Biochemist: The target is a MarR family EPS-associated transcriptional regulator from Alphaproteobacteria: MASRRDERQAEIRLKVMRLISQNPEMSTRQVADEVGISNGSAYYVLTALVEKGFVKLSNFKKNPRKGQYAYLLTPKGIREKSLLTHSFIERKREEFEVLKEEIRALEKEAGLAFEATPSPRGGE

The starting minibinder has 88 residues: SKELEEEIEEEKEKAVAVGILSFMAKYEDEVDELPDELLNEYRDEFEKVGSKLFDKAVKKGEKFDKKAFVKEAEKIRKKILKKFKAQQ

Predicted starting complex, target first:
């Protein structure tokens, strides 16, 4: 079971999908460099995206004047990217709220230790 | 119909792309060392064989034979590696 890995892998998938959407002529090596993963990992991620129908390679059979792969999001891929984006934003908002509460708790402790009458251990 | 032909062409592009990307991932170190010209030849030959095998499967009403694809890819790999060594 890889539930925590699913979350991390979804983030990597989103980064890759965003990159190729913005830069459709990136090579696999360039994708790996920009995402910060190994070339092998980039091949595996892109293979999975192609297999699921989210990404296609154009120019495989077209005029060799380009002479390179173009990674394109399919309509299904555009929808998946949107779902991943919304999920990622919601997770980051939750993380931000948790962090805010932690900071507020520490601020209250600092203010309570500074301005409040301490309650000694043992309920004194 | 035109929609069916487009769907078959898209499935063909997908099957061939998955095959070549998976194969290159398997031999990542070798692929990384190849000059662009040999890498392009490698991909071109792989694409031709994959397309031929896919078209054959469609004519027979069968699934794309991934094992046959890998077997042909290994032959292409050997040819490319031989050319690479000859250039060094």
């Amino acid at each position: 079971m890889a539930s925590r890995r699913d979350e991390r892998q979804a983030e990597i998938r989103l980064k890759v999908m965003r990159l190729i959407s913005q830069n459709p002529e990136m090579s696999t090596r360039q994708v790996a460099d920009e995402v910060g993963i190994s070339n092998g990992s980039a091949y595996y991620v892109l293979t999975a995206l192609v297999e699921k129908g989210f990404v296609k390679l154009s120019n495989f059979k077209k005029n060799p004047r380009k002479g390179q792969y173009a990674y394109l999001l399919t309509p299904k891929g555009i929808r998946e990217k949107s779902l991943l984006t919304h999920s990622f934003i919601e997770r980051k908002r939750e993380e931000f709220e948790v962090l805010k509460e932690e900071i507020r708790a520490l601020e209250k402790e600092a203010g309570l230790a500074f301005e409040a009458t301490p309650s000694p251990r043992g309920g004194e | 119909s035109k929609e069916l032909e487009e769907e078959i062409e898209e499935e063909k592009e997908k099957a061939v792309a998955v095959g070549i990307l998976s194969f290159m991932a398997k031999y990542e170190d070798e692929v990384d060392e190849l000059p662009d010209e040999l890498l392009n030849e490698y991909r071109d030959e792989f694409e031709k064989v994959g397309s031929k095998l896919f078209d054959k499967a469609v004519k027979k009403g069968e699934k794309f034979d991934k094992k046959a694809f890998v077997k042909e890819a290994e032959k292409i790999r050997k040819k490319i590696l031989k050319k690479f060594k000859a250039q060094q």

Where do they meet?

Structural biologist: The site spans the target's helical residues Arg29, Asn39, Gly40, Tyr43, Thr47, Val50 and Glu51, and its strand residues Leu57, Tyr69 and Tyr71. Every structure and binding verdict here is computed, not measured. Each design is compared with the best so far, the template.

Biochemist: Does tyrosine in place of Lys14 make this a weaker binder?

Structural biologist: Yes, it is predicted to be weaker. Lys14, in the binder's first helix, only grazes target Val50 and Glu51, yet tyrosine leaves no reliable docking arrangement. A flexible, positive side chain may suit that acidic neighbour better.

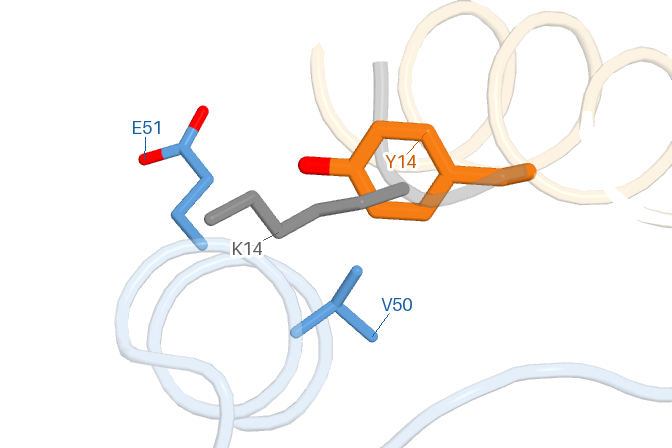
Tyrosine in place of Lys14 near target Val50 and Glu51, with the old side chain gray, the new orange and target residues blue. Only one of the repeated predictions is pictured each time, with dashes for its possible hydrogen bonds; a bond that most other predictions lack is treated as absent in the text.

Biochemist: Does glutamate in place of Arg43 give better affinity than the template has?

Structural biologist: No, predicted affinity is about equal. This third-helix position still rests against target Tyr69 and adds a hydrogen bond to target Tyr43. Binder Asp32 loses its salt bridge to target Arg29, perhaps offsetting that gain.

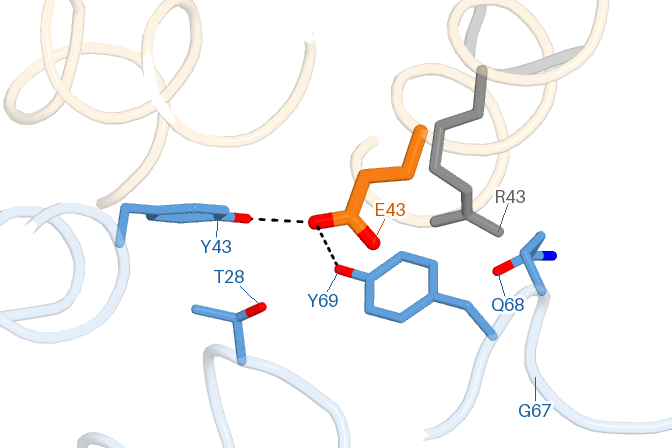
Glutamate in place of Arg43, with target Tyr43 and Tyr69.

Biochemist: Is complex formation favoured or disfavoured by serines in place of Ala17 and Ala25?

Structural biologist: Neither, in the prediction. Both first-helix serines keep the alanines' contacts, with target Leu57 and Tyr43 respectively, so the hydroxyls seem to offer little. The starting design remains the template.

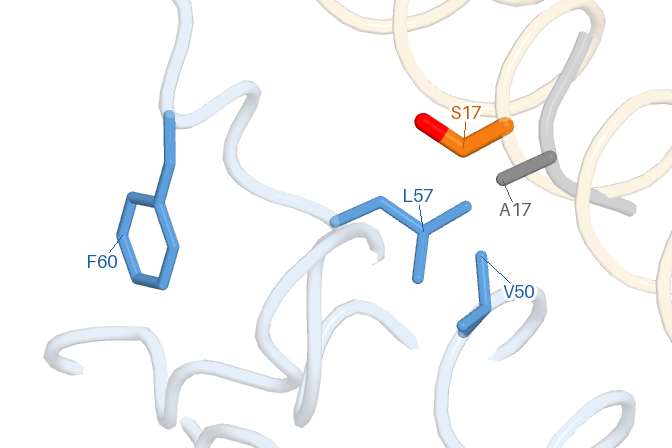
Serine in place of Ala17, with target Val50, Leu57 and Phe60.

Biochemist: Does the design with leucine in place of Arg43 hold on more tightly?

Structural biologist: Seemingly not; its predicted grip loosens greatly. Arginine lies against target Tyr69, whereas the leucine design cannot be placed with confidence. Since glutamate is tolerated, the position may need a polar tip more than a particular charge.

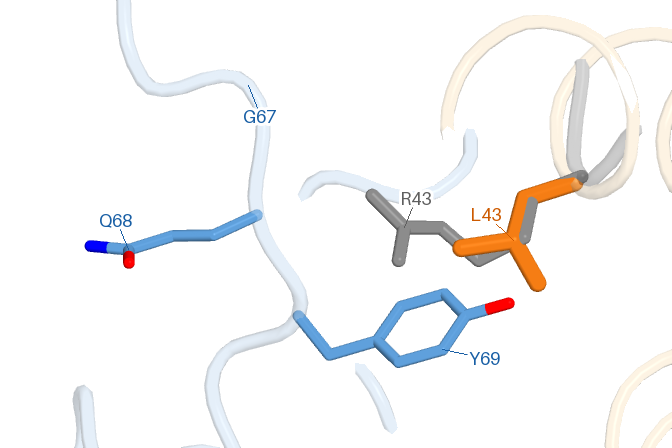
Leucine in place of Arg43, overlaid on the template's pose, with target Gln68 and Tyr69.

Biochemist: Does glycine in place of Ala25 weaken binding?

Structural biologist: No, predicted binding is stronger, and this becomes the template. Alanine presses on target Tyr43, while glycine only brushes it, and binder Glu28 now reaches target Gly40. Glycine usually costs a helix stability, but removing the methyl may let the surfaces settle closer.

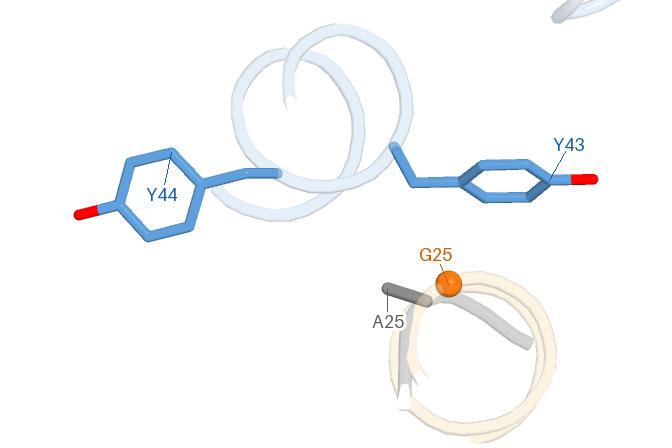
Glycine in place of Ala25, with target Tyr43 and Tyr44.

Biochemist: Do alanine in place of Glu41 and tryptophan in place of Arg43 improve affinity?

Structural biologist: No, predicted affinity is poorer. Binder position 41 has no lasting target contact either way. Tryptophan keeps target Tyr69 and adds Leu57 and Asn59, but binder Glu28 leaves target Gly40 and Tyr43. The bulky ring may disturb the fit elsewhere, though neither substitution is isolated.

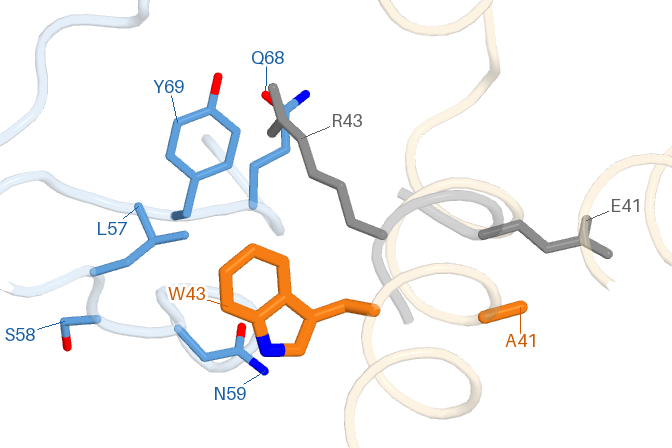
Tryptophan in place of Arg43 and alanine in place of Glu41, with target Leu57, Asn59 and Tyr69.

Biochemist: Is complex formation favoured or disfavoured by leucine in place of Gly25 with phenylalanine in place of Glu28?

Structural biologist: Strongly disfavoured, by prediction. In the template, the binder's second-helix Glu28 lies against target Asn39, Gly40 and Tyr43, and Gly25 skims that same tyrosine. No convincing complex emerges with the two large hydrophobic replacements, which probably crowd this patch.

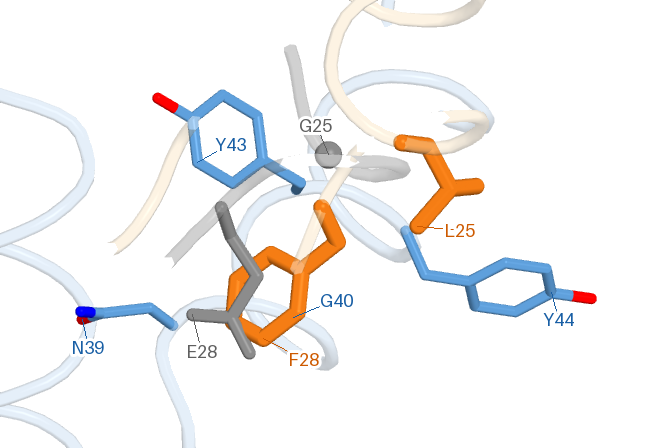
Leucine in place of Gly25 and phenylalanine in place of Glu28, with target Asn39, Gly40 and Tyr43.

Biochemist: Does the binder hold more tightly with glycine in place of Leu21?

Structural biologist: Seemingly not; the modelled hold is far looser. From the first helix, Leu21 nestles among target Tyr43, Thr47, Leu57 and Tyr71. Glycine gives no dependable pose, presumably because it empties the hydrophobic centre of the interface.

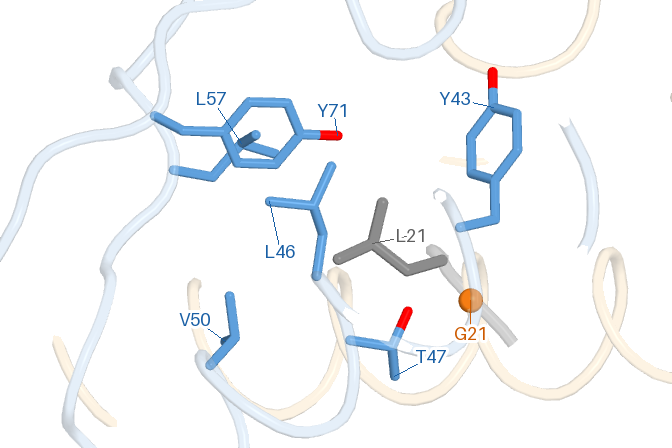
Glycine in place of Leu21, with target Tyr43, Thr47, Leu57 and Tyr71.

Biochemist: Do isoleucines in place of Leu21 and Met24 make a weaker binder?

Structural biologist: Yes, much weaker in the prediction. Both positions lose target Tyr43: Ile21 keeps leucine's other partners, while Ile24 meets target Tyr69 instead. The binder shifts, and its Val31 and Asp32 lose backbone hydrogen bonds to target Arg29. Branching near the backbone may fit poorly, but this pair cannot show where.

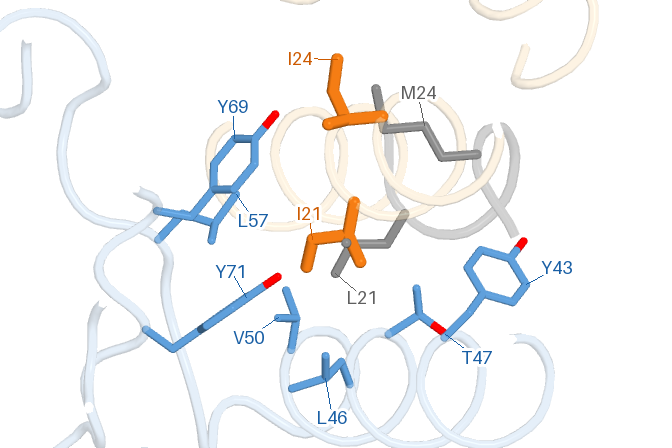
Isoleucines in place of Leu21 and Met24, with target Tyr43, Leu57 and Tyr69.

Biochemist: Does leucine in place of Gly25, alone, give better affinity?

Structural biologist: No, computed affinity is poorer. Leucine fits against target Gly40 and Tyr43, where glycine makes little contact, but binder Glu28 loses its packing on both. The larger side chain may act as a wedge.

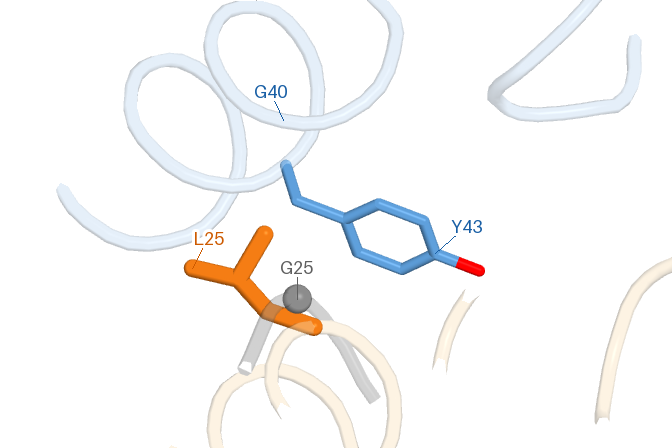
Leucine in place of Gly25, with target Gly40 and Tyr43.

Biochemist: Does tyrosine in place of Leu21 favour or disfavour the complex?

Structural biologist: It is predicted to disfavour it sharply. Leucine's fit among target Tyr43, Thr47, Leu57 and Tyr71 gives way to an uncertain placement. The pocket seems unable to take a rigid ring with a polar tip.

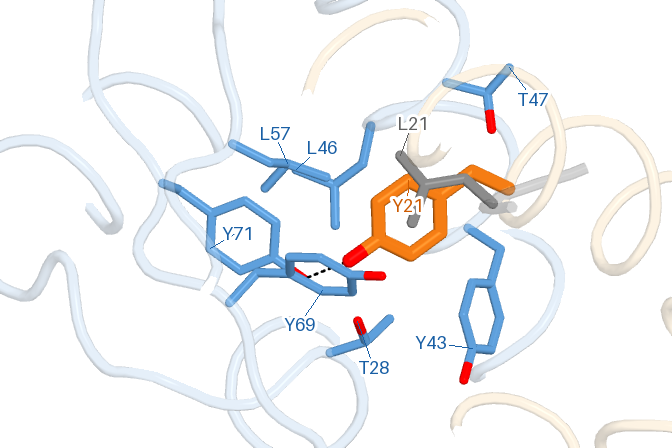
Tyrosine in place of Leu21, with target Tyr43, Thr47, Leu57 and Tyr71.

Biochemist: Does serine in place of Gly25 tighten the grip?

Structural biologist: Seemingly not; the predicted grip loosens. Serine leans on target Tyr43 more than glycine does, with no other contact changes. Alanine, leucine and serine all trail glycine, suggesting that the ring needs room.

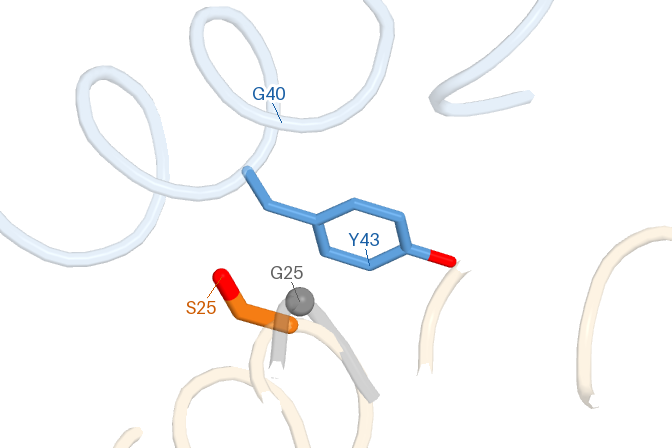
Serine in place of Gly25, with target Gly40 and Tyr43.

Biochemist: Does lysine in place of Asp55 make binding weaker?

Structural biologist: Yes, weaker as modelled. Neither residue at this third-helix position steadily touches the target, yet the binder shifts, separating its Lys14 from target Glu51 and its Leu21 from target Leu57. The contacts do not explain why this charge reversal moves it.

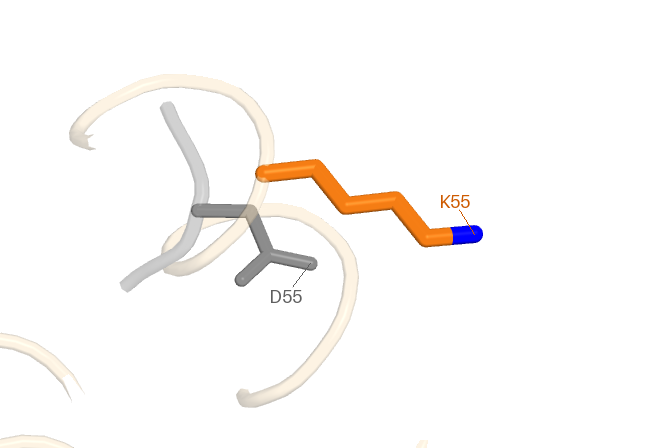
Lysine in place of Asp55, with the old binder overlaid on the new pose and no target residue close enough to draw.

Biochemist: Do isoleucine in place of Leu21 and glutamate in place of Leu34 improve on the template's affinity?

Structural biologist: No, expected affinity is about equal, so the template stays. Ile21 retains target Tyr43, Leu57 and Tyr71, while the binder's loop position 34 gives up a faint contact with target Arg29. Isoleucine can thus be tolerated at 21, which casts suspicion on Ile24 in the earlier pair.

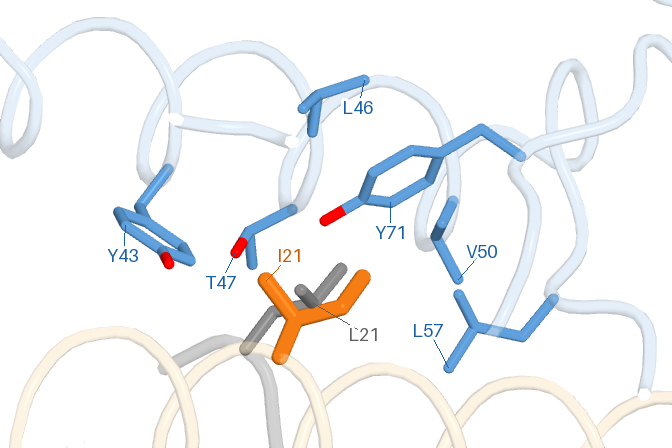
Isoleucine in place of Leu21, with target Tyr43, Leu57 and Tyr71.

Biochemist: Is complex formation favoured or disfavoured by leucine in place of Asp32?

Structural biologist: Disfavoured, according to the prediction. Asp32, in the second helix, makes a salt bridge and backbone hydrogen bond with target Arg29, plus a hydrogen bond to target Asn39. Leucine keeps none of these and the binder moves, probably for want of the carboxylate.

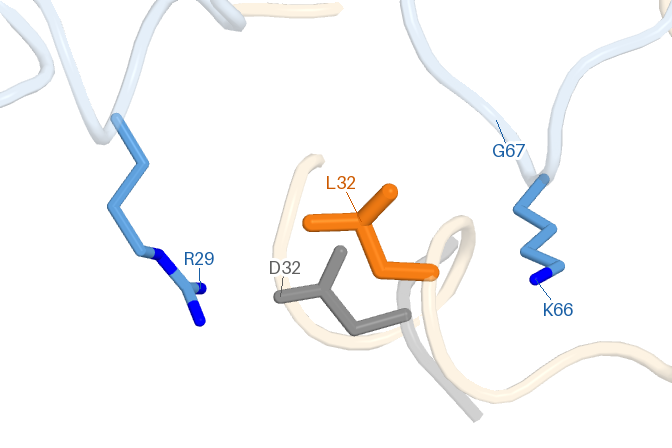
Leucine in place of Asp32, with the old binder overlaid on the new pose, near target Arg29.

Biochemist: Does the design with serine in place of Glu28 hold on more tightly?

Structural biologist: Seemingly yes; its predicted hold is tighter, and it becomes the template, retaining Gly25. Glutamate lies across target Asn39, Gly40 and Tyr43, whereas serine packs only against Tyr43. Binder Asp36 also gains target Gly67. A small polar residue may sit more comfortably against this target helix.

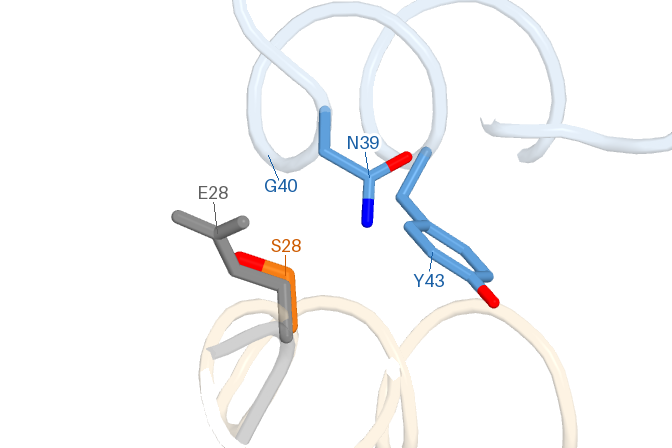
Serine in place of Glu28, with target Asn39, Gly40 and Tyr43.

Biochemist: Do lysine in place of Arg43 and alanine in place of Glu47 make a weaker binder?

Structural biologist: No, a stronger one by prediction, and both are kept. Lysine preserves the packing on target Tyr69, while alanine still skims that ring but loses glutamate's light touch on target Asn59. Binder Asp44 gains a hydrogen bond to target Tyr69, and binder Leu21 reaches target Leu46. Trimming the third helix's side chains may improve its seating, though neither substitution can take sole credit.

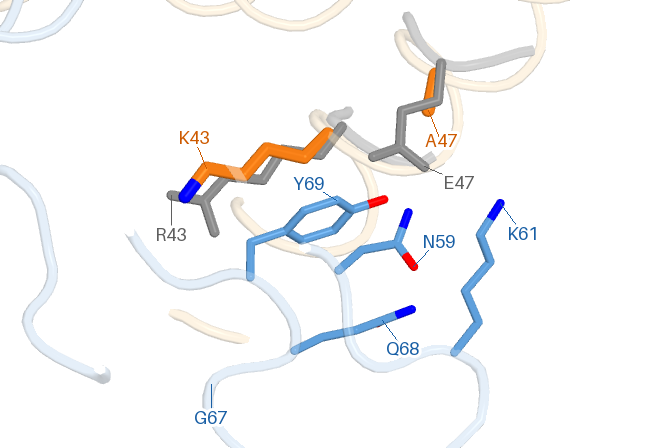
Lysine in place of Arg43 and alanine in place of Glu47, with target Asn59 and Tyr69.

Biochemist: Which design ranks highest overall?

Structural biologist: The one with Gly25, Ser28, Lys43 and Ala47, which has a confidently modelled interface and far better predicted binding than the start: SKELEEEIEEEKEKAVAVGILSFMGKYSDEVDELPDELLNEYKDEFAKVGSKLFDKAVKKGEKFDKKAFVKEAEKIRKKILKKFKAQQ

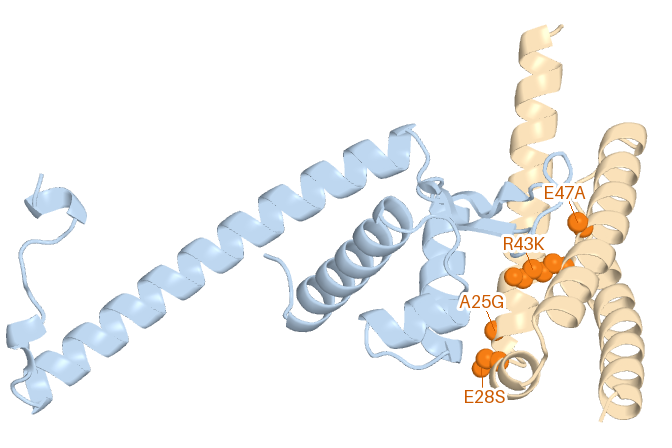
The final complex, with the target pale blue, the binder pale orange and side chains that differ from the start as orange spheres.

Biochemist: What does this target want from a binder?

Structural biologist: The predictions favour a medium-sized aliphatic residue at binder position 21, filling the pocket of target Tyr43, Leu46, Thr47 and Tyr71. Around target Tyr43, they favour the binder's flexible Met24, glycine at 25 and a small polar residue at 28. Polar binder residues flank this centre: Lys14 meets target Glu51, Asp32 pairs with target Arg29, and Asp44 and a flexible, charged residue at 43 engage target Tyr69.

They argue against glycine or tyrosine at binder position 21, bulk at 25, tyrosine at 14, leucine at 32 or 43, and lysine at 55. Added contact alone is a poor guide, since beside target Tyr43 the better predictions come from leaving room.